Target, DNA primase from Gammaproteobacteria: MAGQIPQRFIDDLLARTDVVEIVGERVKLKRAGRNHSGLCPFHQEKSPSFTVSADKQFYHCFGCGAHGNALRFLMEYDRLRFPEAVEHLAARLGLEVPREGTTIPISRRASASARKASICWNWRRASSASV

Starting nanobody, numbered sequentially along the chain: QVQLVESGGGLVQTGDSLRLSCAASGRTDNILDMGWFRQAPGKERELVAAISVTIGMTYYADFAKGRFTISRDNAKNMLYLRMSSLKPEDTAVYYCAARVQLSKGLRPRLKVYWGQGTQVTVSS

Predicted structure:
Amino acid sequence: MAGQIPQRFIDDLLARTDVVEIVGERVKLKRAGRNHSGLCPFHQEKSPSFTVSADKQFYHCFGCGAHGNALRFLMEYDRLRFPEAVEHLAARLGLEVPREGTTIPISRRASASARKASICWNWRRASSASV
Amino acid sequence: QVQLVESGGGLVQTGDSLRLSCAASGRTDNILDMGWFRQAPGKERELVAAISVTIGMTYYADFAKGRFTISRDNAKNMLYLRMSSLKPEDTAVYYCAARVQLSKGLRPRLKVYWGQGTQVTVSS
């Protein structure tokens, strides 16, 4: 039985995390003005449609629609459950994750090694997408 | 259901500017992002620019960078494309598109709605 992670901790964790750094460790990103761009890790494409904003601390794929903050990215890319993604970010900052009440640590499974590209939705009506 | 209506197209000269508008109506509360696509005769429809609705992140195709600006007025549910330094190669039908989230979760399902298009013709 795991205790609740306080929302204030999650908010502070995200405020101290750089999504560009988290994503960039896994996806080749190139600076594109105020943003970074690269090939989306969640679907196959030949032209970069995956955009990461340092200012907004969010990613958005204009090809398949995948989007989110750093926690969402870890959950999708590394296949982590929410508490595991929080623990991943906390460990990067040298923090222990607070839990309300007495808890027994939840065993984690290694799930971060592989992902599969998937085709979600295509903006284009008749042909395969090229961004 | 989402309905999209484009306006602002027309015949212009090389070097001119135009502003395209797209009015979105209907069930617009779950729109994830919106974009402008174009299709020239004999060519495939291609993405010009896109904007995420809630966060306002933008994307531009290489041919649009520096010349075109996408923007959105959330209060009016209006999407705009300001096009400057127009070239004959920009001649196309321009379509407004919106992607609506149909599900929550890590891999949400999306549905795309299209407008009828507005013609932009750039003469030499």

All structures and binding outcomes here were computed, not measured.

## Variant 1

The binder's mutations were glycine 35 to aspartate (CDR1) and alanine 97 to valine (CDR3). Both original residues grazed target Trp123. The pair was expected to lower affinity. Neither replacement held a steady contact, although binder Tyr59 gained a hydrogen bond to the target's Pro48 backbone. Small residues may leave needed room for the tryptophan ring.

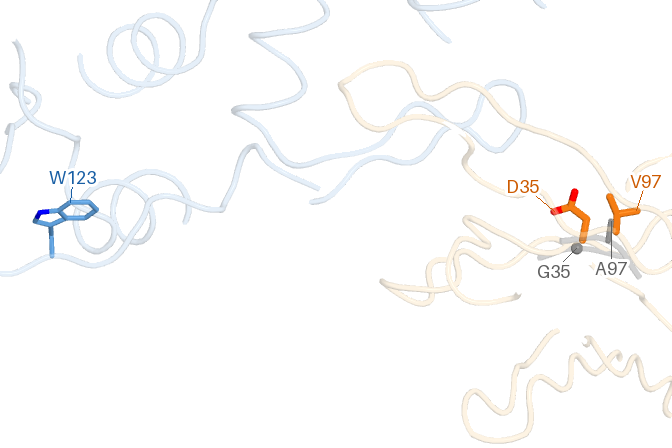
Glycine 35 to aspartate and alanine 97 to valine near target Trp123, with old side chains gray, new ones orange and target residues blue. These views use one predicted model apiece and draw its polar contacts as dashes; a bond that most other predictions lack is treated as absent in the text.

## Variant 2

This variant combined tyrosine 59 to arginine (CDR2) with leucine 106 to isoleucine (CDR3). Tyr59 had packed against target Phe62, and Leu106 against Arg72 and Glu76. Compared with the template, still the starting design, predicted binding was much looser.

Arg59 touched target Ser49 and Phe62 and hydrogen-bonded to the Pro48 backbone. Ile106 traded Arg72 for Met75, while binder Met57 lost target Val52 and Phe58. That lost packing may have outweighed the new bond.

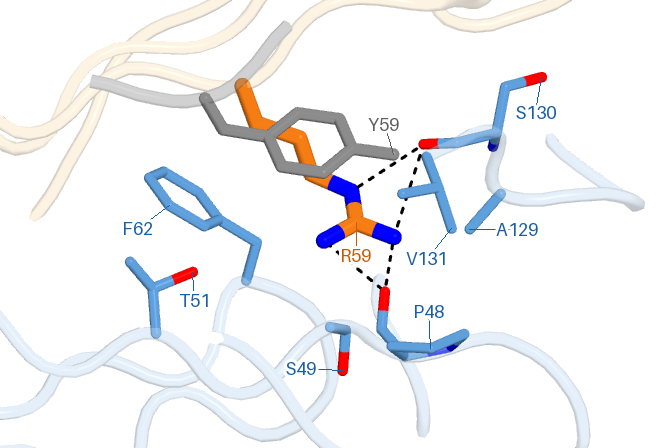
Tyrosine 59 to arginine, with target Pro48, Ser49 and Phe62.

## Variant 3

Glycine 35 to asparagine came with leucine 110 to proline (CDR3). Gly35 had brushed target Trp123, and Leu110 had brushed Cys64 and Gly65. The modelled effect was a steep drop in affinity.

Asn35 found no steady partner, and Pro110 only grazed Cys64. The binder shifted, its Leu32 leaving target His60 and Gly65, and its Met57 leaving Val52. Crowding at 35 or a proline-constrained loop could have been responsible.

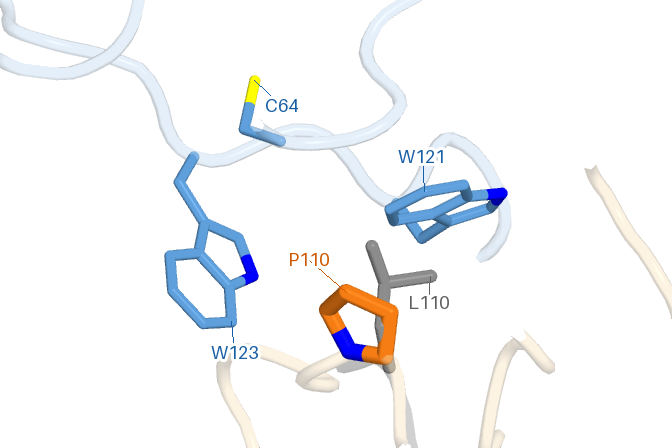
Leucine 110 to proline near target Cys64, Trp121 and Trp123, with the old binder laid onto the new pose.

## Variant 4

The mutations were leucine 32 to phenylalanine (CDR1) and tyrosine 59 to methionine. Leu32 had rested on target His60, Gly65 and His67, and Tyr59 on Phe62. Binding was expected to increase, and this variant became the template.

Phe32 kept the same partners, and Met59 added target Ser49. Binder Thr58 and Leu106 gained backbone hydrogen bonds to target Asn35 and His67, while Gly105 lost its bond to Arg72. An aromatic ring plausibly suited the histidines, and flexible methionine may have fitted better beside Phe62.

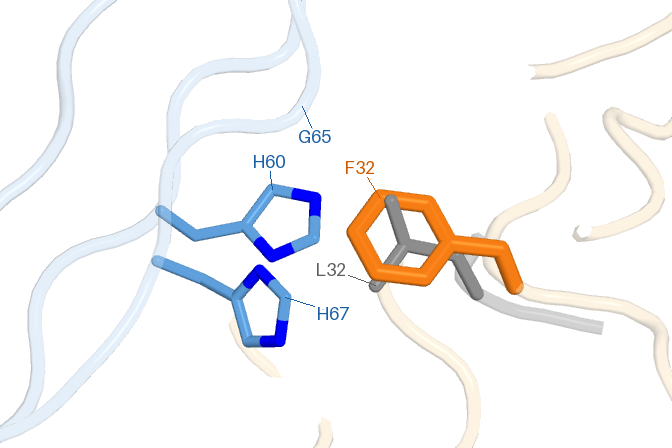
Leucine 32 to phenylalanine, with target His60, Gly65 and His67.

## Variant 5

Phenylalanine 32 to lysine was paired with tyrosine 113 to asparagine (CDR3). Phe32 had covered target His60, Gly65 and His67, whereas Tyr113 had no steady contact. The pair amounted to a major downgrade in predicted binding. No reliable complex emerged, so new contacts could not be read. Replacing a packed ring with a charged chain was one plausible cause.

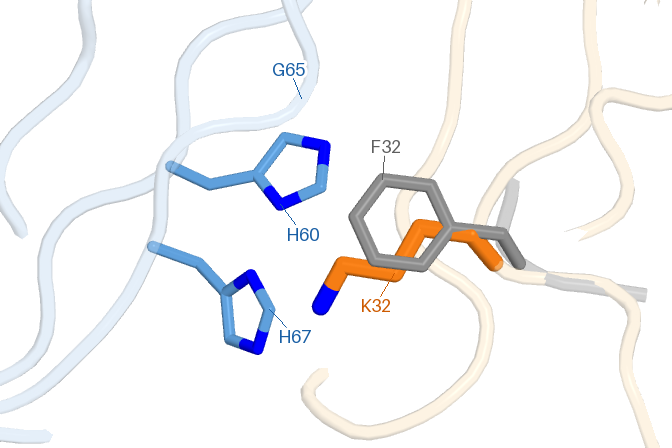
Phenylalanine 32 to lysine, with target His60, Gly65 and His67.

## Variant 6

Isoleucine 55 to lysine (CDR2) accompanied valine 100 to threonine (CDR3). Ile55 had packed against target Lys56 and Phe58, while Val100 had no steady partner. These mutations were expected to raise affinity, and both entered the template.

Lys55 lay against Phe58, perhaps through its long hydrocarbon stem, and made a backbone hydrogen bond to Lys56. Thr100 still made no steady contact. Binder Ser52 and Thr54 gained packing on target Phe62 and Phe58 respectively, suggesting a better-seated CDR2.

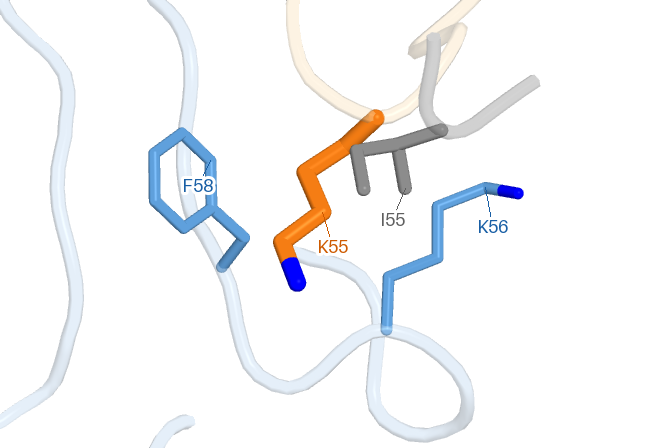
Isoleucine 55 to lysine, with target Lys56 and Phe58.

## Variant 7

Both mutations lay in CDR1: aspartate 33 to asparagine and glycine 35 to glutamine. Asp33 had hydrogen-bonded to target His60 and packed against it, Phe62 and Trp123, which Gly35 also grazed. Modelled binding was much looser than the template's.

Asn33 kept the His60 bond and added one to the Phe62 backbone, but neither new residue reached Trp123. The binder moved, and its Phe32 slid from both target histidines onto Gly63 and Cys64. Either the lost charge or the added bulk could have displaced it.

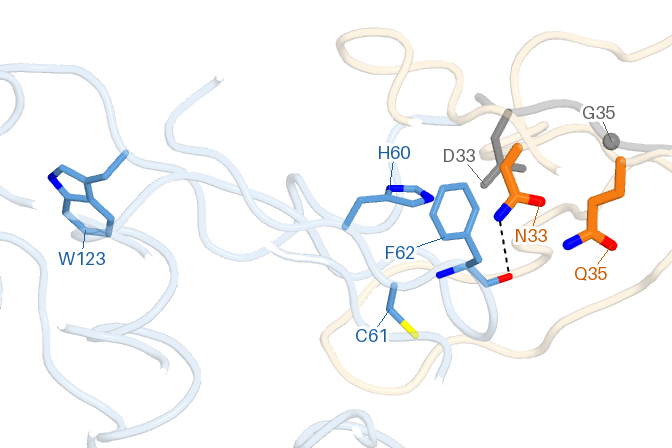
Aspartate 33 to asparagine and glycine 35 to glutamine, with target His60, Phe62 and Trp123.

## Variant 8

Glycine 35 to tryptophan was combined with glycine 105 to glutamine (CDR3). The glycines had lightly touched target Trp123 and His67 respectively. Predicted affinity fell sharply.

Trp35 packed against Trp123, but Gln105 held no steady contact and the pose changed. Binder Thr54 lost target Phe58, Lys55 lost its bond to Lys56, and Leu106 left Arg72. Accommodating a side chain at 35 may have cost contacts elsewhere, though every such test included another mutation.

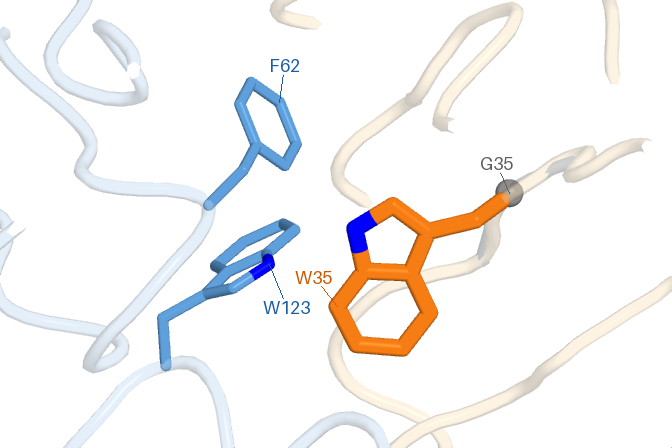
Glycine 35 to tryptophan near target Phe62 and Trp123, with the old binder laid onto the new pose.

## Variant 9

CDR3 received arginine 99 to histidine and arginine 109 to glutamate. Arg99 had hydrogen-bonded to the target backbone at Phe62 and Gly63 and leaned on Trp123. Binder Arg109 had no steady contact. Binding was expected to decrease greatly, and no dependable pose was found. Histidine probably lacked arginine's reach to the backbone carbonyls, although the charge reversal at 109 may also have mattered.

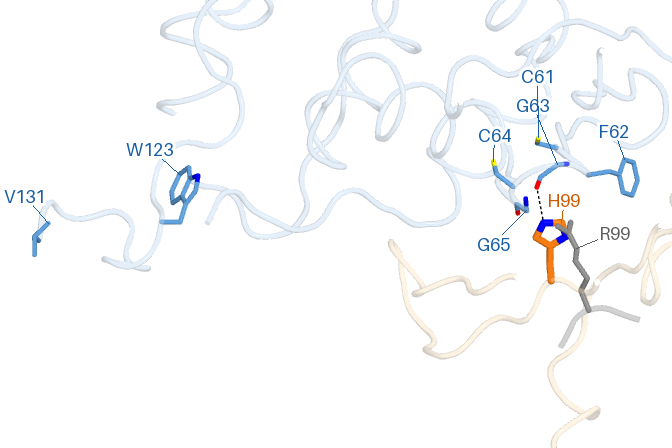
Arginine 99 to histidine, with target Phe62, Gly63 and Trp123.

## Variant 10

The binder took proline 108 to valine and arginine 109 to lysine, both in CDR3. Pro108 had rested against target His67, and Arg109 had no steady partner. The pair was roughly neutral for predicted binding and was not kept.

Val108 only skimmed target Cys64, Gly65 and His67, and Lys109 remained unengaged. Binder Arg107 lost target Phe42 and Ala66, suggesting that those contacts contributed little.

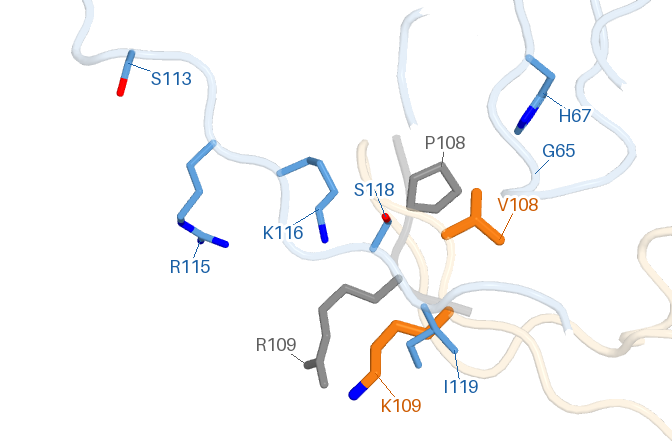
Proline 108 to valine and arginine 109 to lysine, with target Gly65, His67 and Arg115.

## Variant 11

Leucine 106 to tyrosine came with lysine 111 to isoleucine (CDR3). Leu106 had packed against target Arg72 and Glu76, while Lys111 had no steady contact. The mutations were expected to raise affinity, and the variant became the template.

Tyr106 kept both partners and made backbone hydrogen bonds with target His67, while Ile111 stayed unengaged. Binder Gln3 and Tyr113 picked up target Val131 and Ala129, though Arg107 lost its salt bridge to Glu76. The broad, partly polar ring may have suited the charged helix surface.

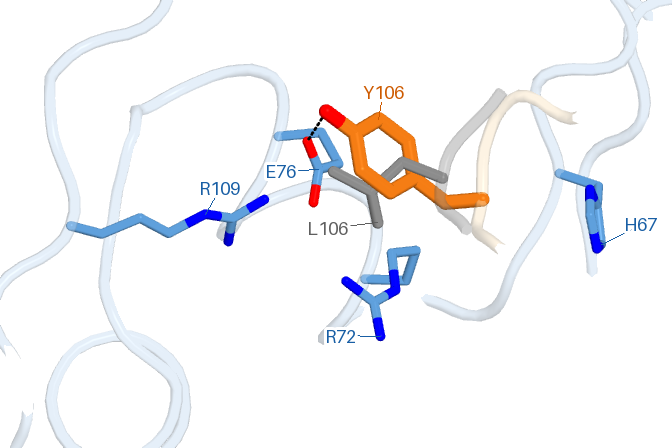
Leucine 106 to tyrosine, with target His67, Arg72 and Glu76 and the old binder laid onto the new pose.

## Variant 12

Lysine 55 to aspartate was paired with alanine 97 to tryptophan. Lys55 had touched target Phe58 and made a backbone hydrogen bond to Lys56, and Ala97 had sat against Trp123. Computed binding was far looser than the template's, with no trustworthy pose. Tryptophan may have overfilled the space beside Trp123, and short, charged aspartate offered little to cover Phe58.

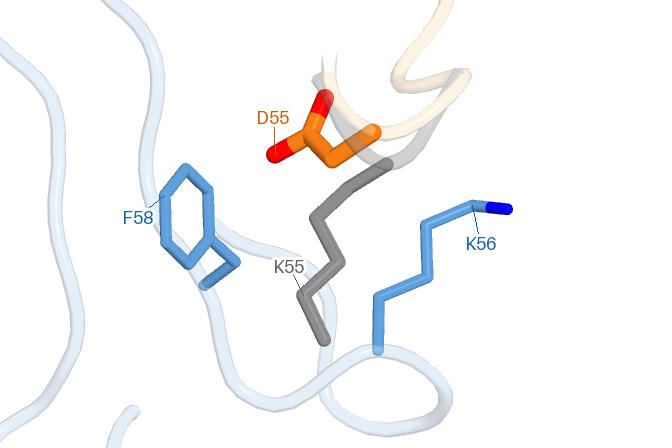
Lysine 55 to aspartate near target Lys56 and Phe58, with the variant laid onto the earlier design's pose.

## Variant 13

Methionine 59 to tyrosine and tyrosine 106 to leucine restored two starting residues. Met59 had contacted target Ser49, Phe62 and Trp121. Tyr106 had bonded to His67 and packed against Arg72 and Glu76. Predicted affinity went down.

Binder Tyr59 retained only Phe62. Leu106 lost Glu76 but kept the His67 bonds, so these did not require tyrosine. The contacts with target Ala129 and Val131 also disappeared. Reduced packing was the likely cost.

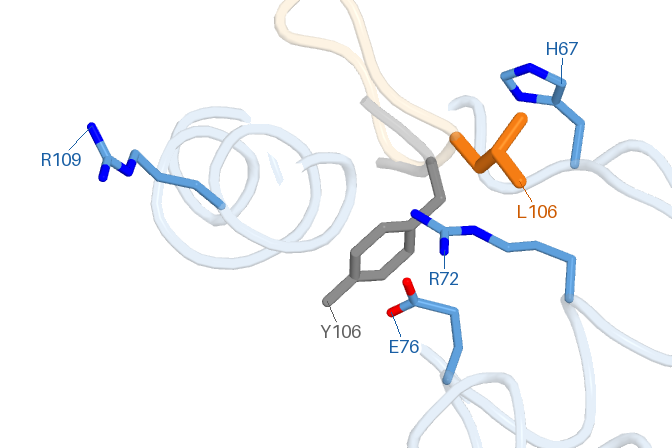
Tyrosine 106 to leucine, with target His67, Arg72 and Glu76.

## Variant 14

Here methionine 59 to tyrosine came with lysine 55 to glutamate. Met59 had spanned target Ser49, Phe62 and Trp121, and Lys55 had engaged Lys56 and Phe58. Binding was expected to decrease relative to the template.

Glu55 kept Phe58 but lost the bond to Lys56, despite their opposite charges. Binder Tyr59 again touched only Phe62, Thr54 left target Phe58, and target Ala129 and Val131 lost their partners. The repeated result hinted that methionine fitted position 59 better.

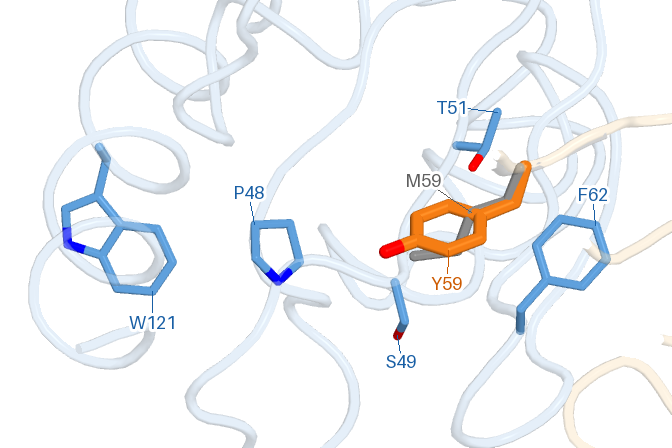
Methionine 59 to tyrosine, with target Ser49, Phe62 and Trp121.

## Variant 15

Phenylalanine 32 to leucine accompanied lysine 55 to tyrosine. Phe32 had rested on target His60, Gly65 and His67, and Lys55 had engaged Lys56 and Phe58. The pair was a downgrade in predicted binding.

Leu32 kept the same partners, and Tyr55 packed against Lys56 and Phe58 without the hydrogen bond. The binder shifted, its Tyr106 losing a bond to His67, Met57 leaving Lys56 and Gln3 leaving Val131. Either change in side-chain shape may have unsettled the fit.

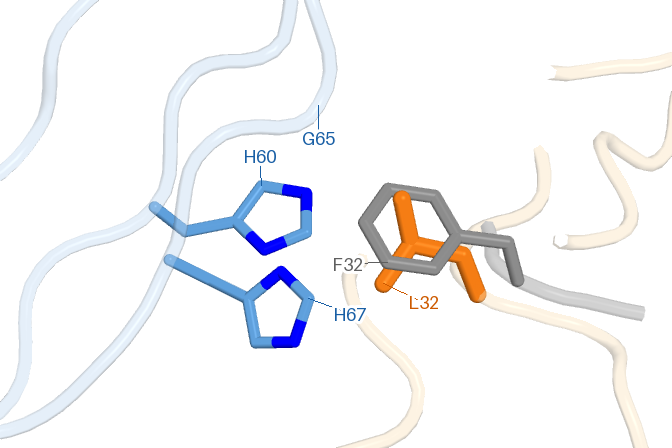
Phenylalanine 32 to leucine, with target His60, Gly65 and His67.

## The resulting design

Variant 11 was the best overall, with a confidently modelled interface and far better predicted binding than the start. It carried Phe32, Lys55, Met59, Thr100, Tyr106 and Ile111.

Its sequence: QVQLVESGGGLVQTGDSLRLSCAASGRTDNIFDMGWFRQAPGKERELVAAISVTKGMTMYADFAKGRFTISRDNAKNMLYLRMSSLKPEDTAVYYCAARTQLSKGYRPRLIVYWGQGTQVTVSS

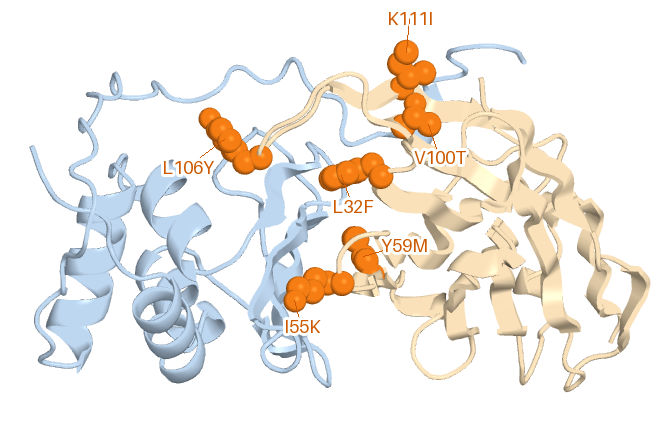
The whole final complex, with the target pale blue, the binder pale orange and side chains that differ from the start as orange spheres.

## What the predictions favored

Mutations came in pairs, so preferences at single positions remained inferences. The interface centered on the target's strand and loop from Phe58 to His67. The predictions favored an aromatic ring at binder position 32 against His60 and His67, aspartate at 33 bonding to His60, and arginine at 99 reaching the Phe62 and Gly63 backbone.

In CDR2, they favored long, flexible side chains: lysine at 55 over target Phe58, and methionine at 59 against Ser49, Phe62 and Trp121. Binder Met57, never mutated, packed broadly across the target's strands. In CDR3, tyrosine at 106 suited target Arg72 and Glu76, while 108 and 109 tolerated modest changes.

The predictions argued against enlarging binder Gly35 or Ala97 beside target Trp123, placing lysine at 32 or an acid at 55, and shortening Arg99. A new hydrogen bond or ring contact was not favored when it came at the expense of the surrounding packing.